# A nanobody against the regulatory protein YycF

A proline in a loop of YycF, a transcriptional regulatory protein from Paracoccus, meets four residues of the starting nanobody at once. Beside it lie a strand with exposed backbone and helices bearing both nonpolar and charged side chains. The structures and binding effects described here are a model's predictions, plausible but never measured.

Target: MLDILMIEDEPNIAEAVRFILSREGWQVALHGDGLGGIEAIRGAKPRLVILDVMLPHRSGTEILAELRGDHDPSLAATPVLMLTARGQAGLEMPQADAVLAKPFANNDLRAMVRRMLV

Starting nanobody: QVQLQESGGGLEQPGGSLRLSCATSGVLFSLLSVGWYRQAPGKQRELVATFEGGGKPKYADFVEGRFTISRDNAKNTVYLQMNGLRPEDTAVYYCHAVEELRPPIIYINYWGQGTQVTVSS

Backbone model:
Amino acid sequence: MLDILMIEDEPNIAEAVRFILSREGWQVALHGDGLGGIEAIRGAKPRLVILDVMLPHRSGTEILAELRGDHDPSLAATPVLMLTARGQAGLEMPQADAVLAKPFANNDLRAMVRRMLV
Amino acid sequence: QVQLQESGGGLEQPGGSLRLSCATSGVLFSLLSVGWYRQAPGKQRELVATFEGGGKPKYADFVEGRFTISRDNAKNTVYLQMNGLRPEDTAVYYCHAVEELRPPIIYINYWGQGTQVTVSS
Repeated sequence: MLDILMIEDEPNIAEAVRFILSREGWQVALHGDGLGGIEAIRGAKPRLVILDVMLPHRSGTEILAELRGDHDPSLAATPVLMLTARGQAGLEMPQADAVLAKPFANNDLRAMVRRMLV
Repeated sequence: QVQLQESGGGLEQPGGSLRLSCATSGVLFSLLSVGWYRQAPGKQRELVATFEGGGKPKYADFVEGRFTISRDNAKNTVYLQMNGLRPEDTAVYYCHAVEELRPPIIYINYWGQGTQVTVSS
């Protein structure tokens, strides 16, 4: 079972995050575009999605809304950590389980992922 | 562990009233922004009422002055007083809380289990 699917179009950010989280023993896959994001989630059925808001073709917020509307309740309930620009509060993204503003420290990322993977 | 427990739902007649309660535990109440959402069958979950900027009530347009959000800090509880109920208010009502762990960087969303409100037509 895949632990983490990260949807992030900046390859240097995506690879850095994969490196940081893989050192914790988690299996991490990457999807580099908003296009195909929901299909990647459906196919991989990860324990956690890390989802950037700003993606080409389809925003992270659009992918999140589509996920929460999925007819499979277990998939629709998939934990989501949204990555966003500063100034966006959790009240603006209530469908996400947590929000982490960029730029973030590696320790904050690790702590949030550990918390969400229970 | 943070928990949100709703109560107060039920069956009412049009024009009637209900008071929903959301009891919170597992975190300092002062660190939470608590509000109410609802979800009717086949519809997306939508905001009903919340506290803006940590204190000022904010309501969805459809509330039209009929509902009042309030809080009791001694009881760690947030209320939704619903008056003038209409059949369109029929939905599952969810307590929602945002915990600000490391502002302005980290926010966590919590949801209660929901309480059914049914307004007969």

Numbering is sequential along each chain, without an antibody scheme. The proline is target Pro94, and the binder's third hypervariable loop, CDR3, makes most of the contacts. Every replacement is in the binder, and each variant is built on and compared with the running best, initially the starting nanobody.

(1) Phenylalanine 51 goes to valine, valine 98 to leucine and tyrosine 107 to serine. Phe51 has no lasting contact, Val98 touches target Gly90 and Leu91, and Tyr107 covers target Ala89 and Gly90 while pairing backbones with Val99. The combination is predicted to be harmless but no better, and is set aside. Leu98 keeps the same partners and Ser107 keeps the pairing, which needs no ring.

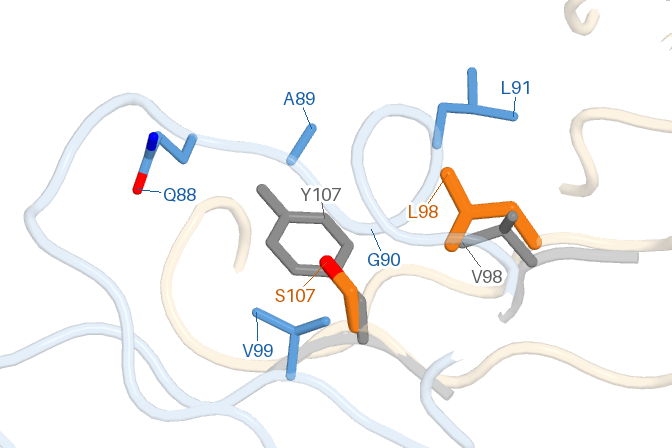
Tyrosine 107 to serine and valine 98 to leucine near target Gly90, Leu91 and Val99, with old side chains gray, new ones orange and target residues blue. Here and below, any dashes link polar atoms that lie close in one sampled model; the discussion ignores those that don't recur across predictions.

(2) Proline 104 goes to aspartate, isoleucine 106 to threonine and asparagine 109 to glutamine. Pro104 grazes the target, Ile106 packs against target Leu100, Asp108 and Met112, and Asn109 hydrogen-bonds to the backbone of target Met93, Ala96 and Asp97. Computed binding goes down. No reliable pose emerges, so lost nonpolar packing and an overlong amide are only candidate causes.

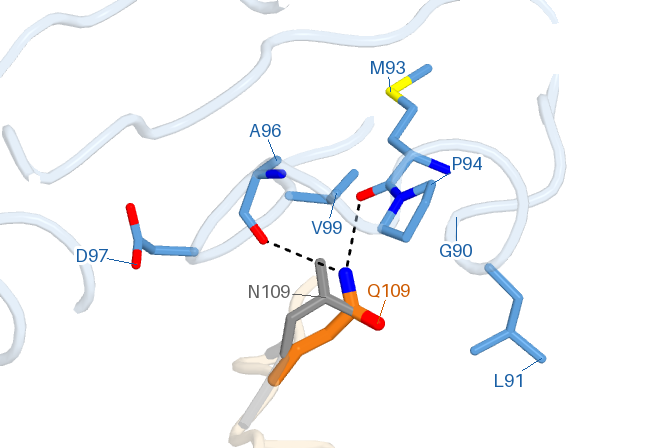
Asparagine 109 to glutamine, with target Met93, Pro94, Ala96 and Asp97.

(3) Isoleucine 108, which rests on target Met112 and Arg115, goes to leucine, and the hydrogen-bonding asparagine 109 to aspartate. The variant underperforms badly in silico. Its placement is uncertain, but aspartate lacks the amide hydrogens that backbone carbonyls accept and could repel target Asp97.

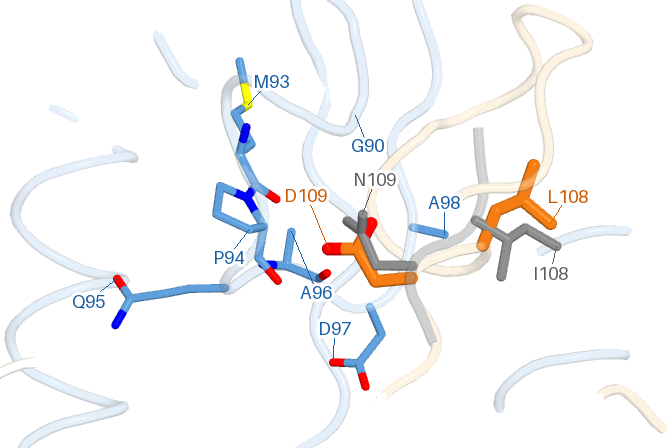
Asparagine 109 to aspartate and isoleucine 108 to leucine, laid onto the earlier pose near target Met93, Ala96 and Asp97.

(4) Arginine 102 goes to lysine, proline 104 to glycine and isoleucine 105 to lysine. Arg102 forms a salt bridge with target Asp108, Pro104 brushes target Arg86 and Ala101, and Ile105 pairs backbones with that alanine. Computed binding goes up, making this the running best. Bridge and pairing survive, and Lys105 adds a hydrogen bond to the backbone of target Pro103, although binder Glu99 loses its bridge to target Arg115. The new bond or a more pliable turn may be responsible.

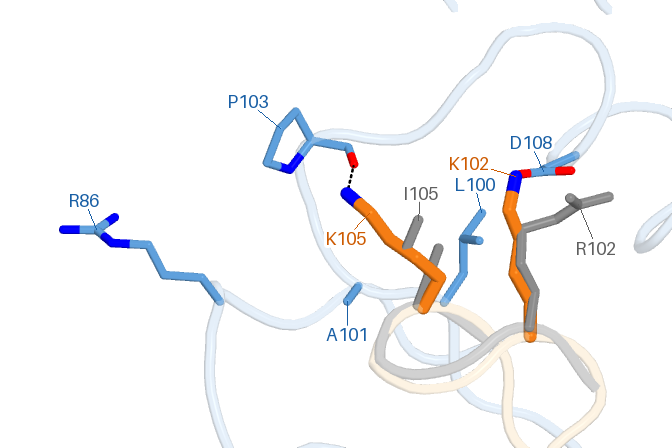
Isoleucine 105 to lysine and arginine 102 to lysine, with target Ala101, Pro103 and Asp108.

(5) Leucine 32, without a steady partner, goes to alanine, and tyrosine 107, on target Ala89, Gly90 and Val99, to phenylalanine. Computed binding holds level, and the running best stays. Phe107 makes the same contacts, suggesting that the hydroxyl contributes little.

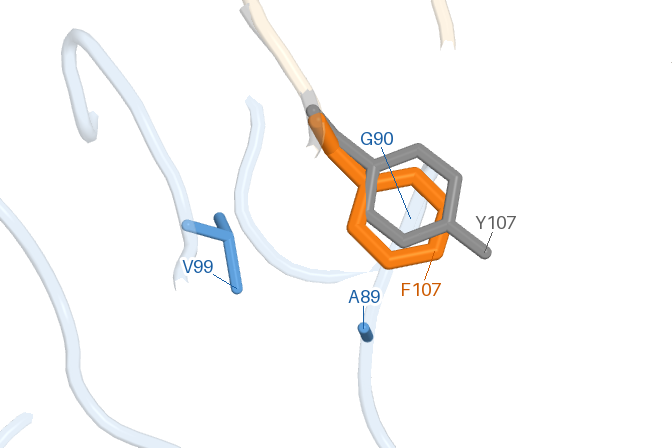
Tyrosine 107 to phenylalanine, with target Ala89, Gly90 and Val99.

(6) Tyrosine 107 again goes to phenylalanine, now with isoleucine 108, against target Met112 and Arg115, to valine. The pair is predicted to be helpful and is carried forward. Phe107 trades target Ala89 for Leu91, while Val108 touches the target only lightly. The smaller neighbor may let the ring settle differently, though neither replacement is tested alone.

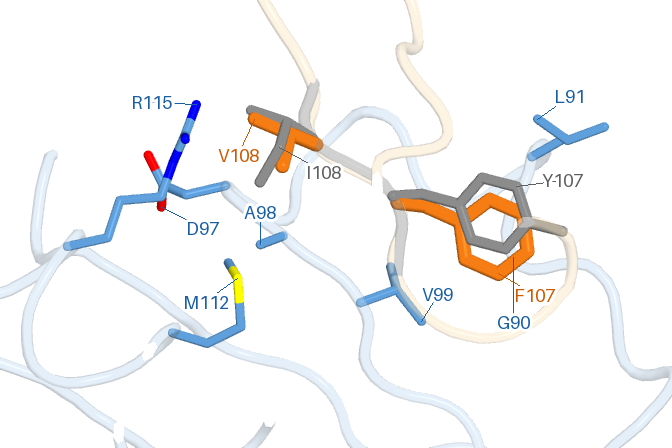
Tyrosine 107 to phenylalanine and isoleucine 108 to valine, with target Leu91, Val99, Met112 and Arg115.

(7) Leucine 101 goes to lysine, lysine 102 to arginine and phenylalanine 107 to arginine. Leu101 skims target Met112 and Arg115, Lys102 bridges to target Asp108, and Phe107 lies on target Gly90, Leu91 and Val99. Computed binding drops sharply. Arg102 keeps the bridge, so the likelier causes are Lys101, whose positive charge approaches target Arg115, and Arg107, which gives up the ring's packing.

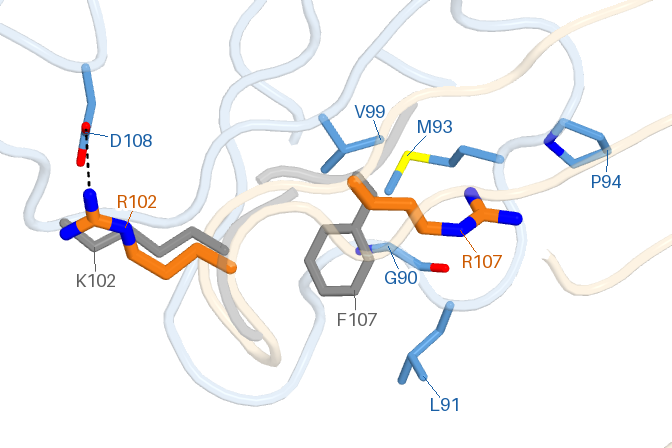
Phenylalanine 107 to arginine and lysine 102 to arginine, with target Gly90, Leu91, Val99 and Asp108.

(8) Valine 98 goes to leucine, isoleucine 106 to valine and phenylalanine 107 to tyrosine. Val98 and Phe107 both touch target Leu91, and Ile106 spans target Leu100, Asp108 and Met112. The variant underperforms in silico. Leu98 gains target Gly90, but Tyr107 leaves Leu91 and Val106 keeps only Asp108. Thinner nonpolar packing is a plausible cause.

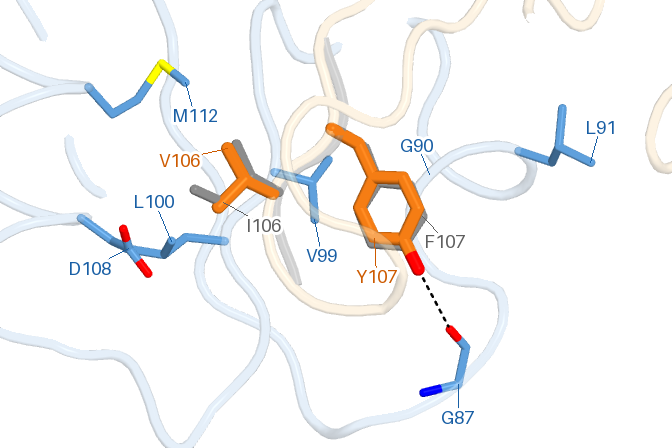
Phenylalanine 107 to tyrosine and isoleucine 106 to valine, with target Leu91, Leu100 and Met112.

(9) Lysine 102 goes to glycine, phenylalanine 107 to tryptophan and tyrosine 110 to arginine. Their old partners include target Asp108, Leu91 and Arg115, respectively, the last through a hydrogen bond. The set is predicted to be harmful. The salt bridge disappears, Trp107 exchanges target Leu91 for Ala101, and Arg110 sits near the like charge of target Arg115. Any of these could contribute.

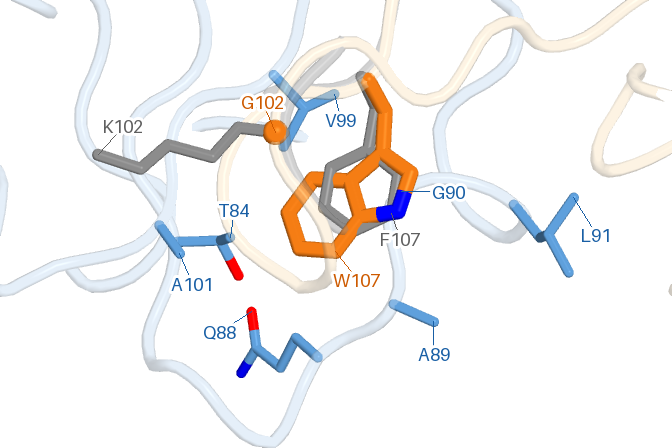
Phenylalanine 107 to tryptophan and lysine 102 to glycine, with target Gly90, Leu91, Val99 and Ala101.

(10) Phenylalanine 29 goes to serine, glutamate 52 to leucine and valine 98 to asparagine. Only Val98 has a steady partner, target Leu91. The variant outperforms the running best in silico and replaces it. Asn98 keeps that contact and hydrogen-bonds to the backbone of target Gly90. Binder Leu52 and Leu32 now meet the target leucine as Glu100 and Phe107 leave it. Both the new bond and the repacking may help.

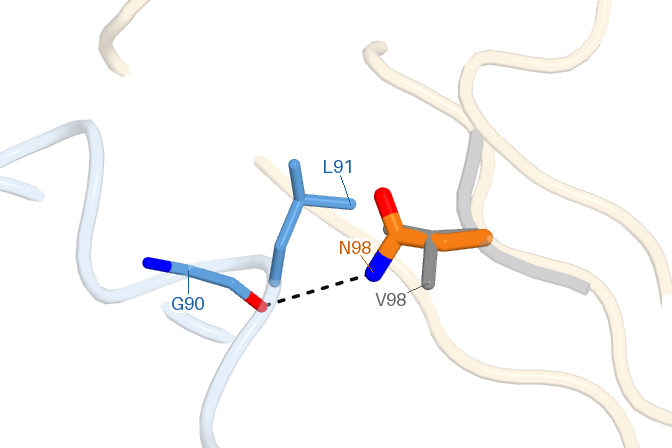
Valine 98 to asparagine, with target Gly90 and Leu91.

(11) Leucine 32, on target Leu91, goes to alanine, and glycine 53, with no stable contact, to proline. Computed binding rises, and both replacements are kept. Pro53 and binder Phe107 now pack against target Leu91, while Ala32 and Leu52 recede. The proline may supply a firmer nonpolar surface in CDR2.

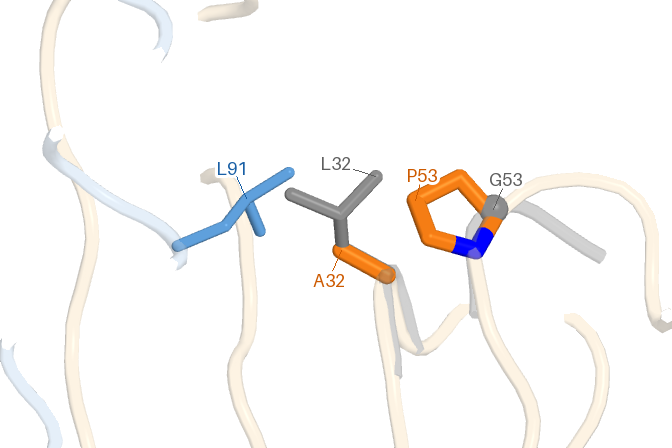
Leucine 32 to alanine and glycine 53 to proline, with target Leu91.

(12) Alanine 32 goes to threonine, phenylalanine 107 to leucine and valine 108 to threonine. Ala32 and Val108 make glancing contacts, whereas Phe107 covers target Gly87, Gly90, Leu91 and Val99. The variant is predicted to be very harmful. Thr108 gains a hydrogen bond to the backbone of target Asp97, but Leu107 packs only against Leu91, and binder Asn98 loses its contacts. Leucine may fit the glycine-rich surface less well than a flat ring.

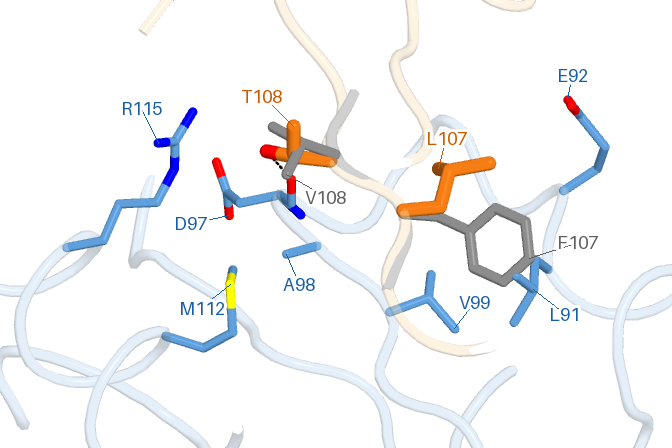
Phenylalanine 107 to leucine and valine 108 to threonine, with target Leu91, Asp97 and Val99.

(13) Leucine 101 goes to asparagine, lysine 105 to arginine and valine 108 to methionine. Leu101 and Val108 graze target Met112 and Arg115, and Lys105 bonds to the backbone of target Ala101 and Pro103. Computed binding falls. Arg105 keeps both bonds and Met108 packs more extensively, so the contacts offer no clear explanation.

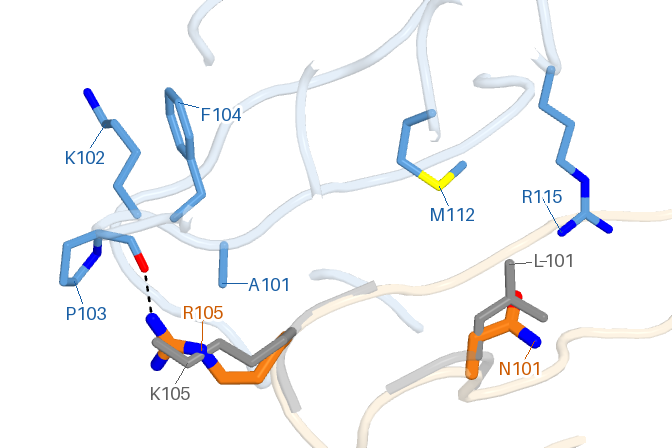
Lysine 105 to arginine and leucine 101 to asparagine, with target Ala101, Pro103 and Arg115.

(14) Leucine 101, near target Met112 and Arg115, goes to isoleucine, and glycine 104, just touching target Gly87 and Ala101, to serine. In silico the variant underperforms by a wide margin. Ser104 hydrogen-bonds to target Asp108, but binder Lys102 loses its bridge to that residue and Lys105 its bond to target Pro103. The turn seems to rearrange at the expense of better interactions.

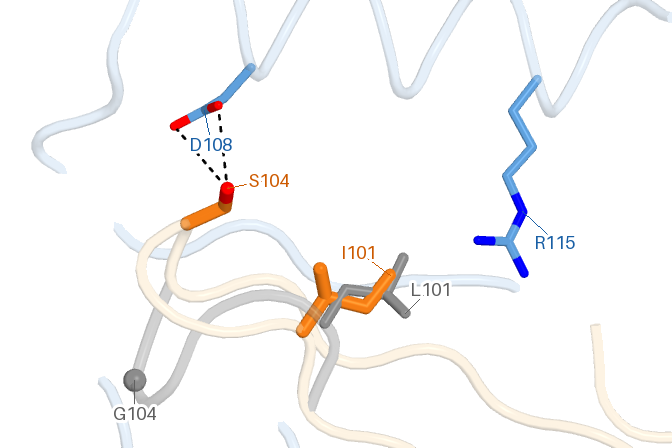
Glycine 104 to serine and leucine 101 to isoleucine near target Asp108 and Arg115, with the old binder laid onto the new pose.

(15) Glycine 104 goes to serine, phenylalanine 107 to leucine and valine 108 to isoleucine. Of these, only Phe107 packs closely, around target Gly90 and Leu91. Computed binding goes down steeply. Leu107 packs only against target Gly90, and binder Asn98 loses its hydrogen bond. Ser104 again meets target Asp108 as the salt bridge breaks. These recurring losses cast suspicion on both Ser104 and Leu107.

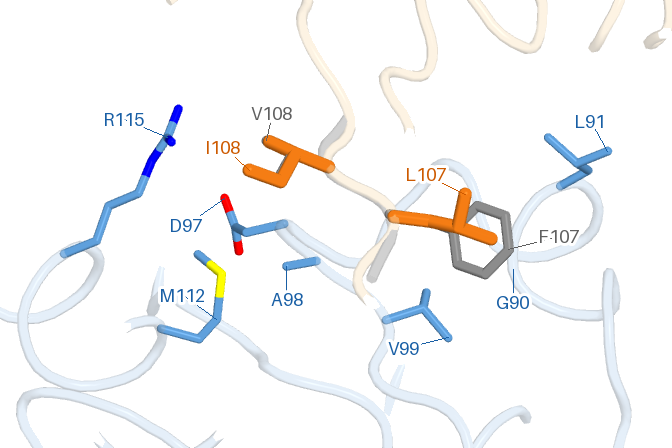
Phenylalanine 107 to leucine and valine 108 to isoleucine, with target Gly90, Leu91, Val99 and Met112.

(16) Leucine 101, lightly touching target Met112 and Arg115, goes to asparagine, and phenylalanine 107, backbone-paired with target Val99, to proline. The pair is predicted to be severely harmful. The nanobody docks differently, with neither new residue in steady contact. Proline has no backbone amide hydrogen and probably disrupts the strand pairing.

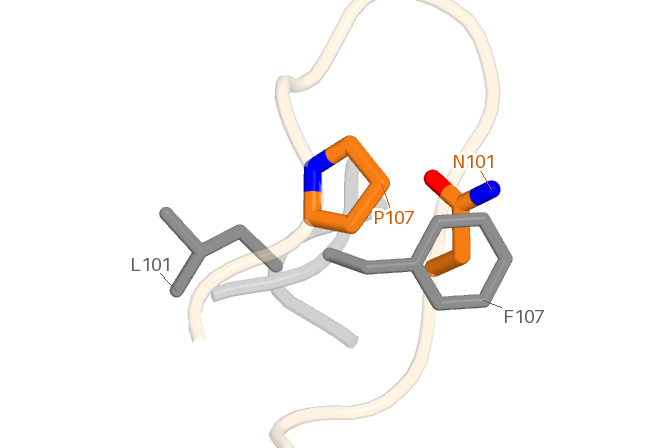
Phenylalanine 107 to proline and leucine 101 to asparagine, with the old binder laid onto the new pose and no target residue close enough to draw.

(17) Asparagine 98 goes to threonine and asparagine 109 to valine. The first bonds to the backbone of target Gly90, the second to that of target Met93, Ala96 and Asp97. Computed binding is far lower. Of these bonds, only the backbone pairing with Asp97 survives, suggesting that the two amides suit the exposed target backbone better than these branched side chains.

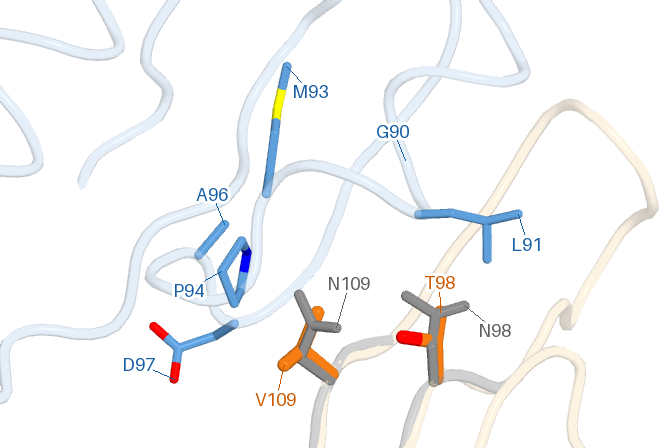
Asparagine 109 to valine and asparagine 98 to threonine, with target Gly90, Met93, Ala96 and Asp97.

The best design overall is variant 11, which also carries the replacements of variants 4, 6 and 10. It far outperforms the starting nanobody in silico, with a confidently predicted interface.

Final nanobody: QVQLQESGGGLEQPGGSLRLSCATSGVLSSLASVGWYRQAPGKQRELVATFLPGGKPKYADFVEGRFTISRDNAKNTVYLQMNGLRPEDTAVYYCHANEELKPGKIFVNYWGQGTQVTVSS

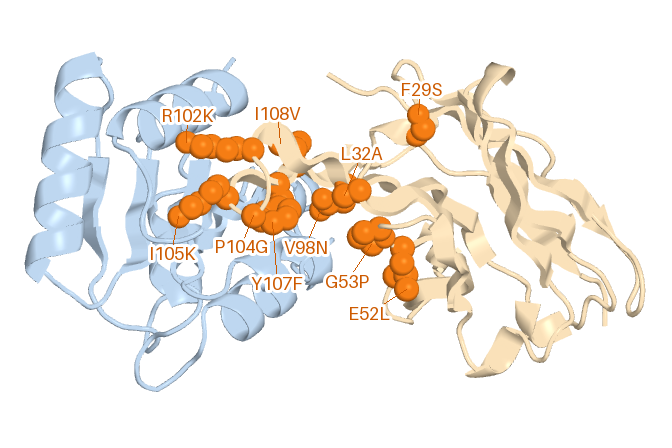
The final complex, with the target pale blue, the binder pale orange and side chains that differ from the start as orange spheres.

The predictions favor a CDR3 that pairs with the target's backbone, binder residues 105, 107 and 109 meeting target Ala101, Val99 and Asp97. Binder Tyr37, His96 and Trp111 surround target Pro94. Nonpolar packing comes from Ile106 on target Leu100 and Met112, and from Pro53 and Phe107 on target Leu91, although serine at 107 is tolerated in one early variant. Asparagines at 98 and 109 supply hydrogen bonds to the target's backbone. Lys102 offers a positive charge to target Asp108, Lys105 bonds to target Pro103, and Tyr110 to target Arg115. Glycine at 104 and valine at 108 accompany the best results.

The predictions disfavor positive charge near target Arg115, serine at binder position 104, smaller side chains at 106, proline, leucine or arginine at 107, and the loss of Asn109. Because every variant combines replacements, each preference remains an inference.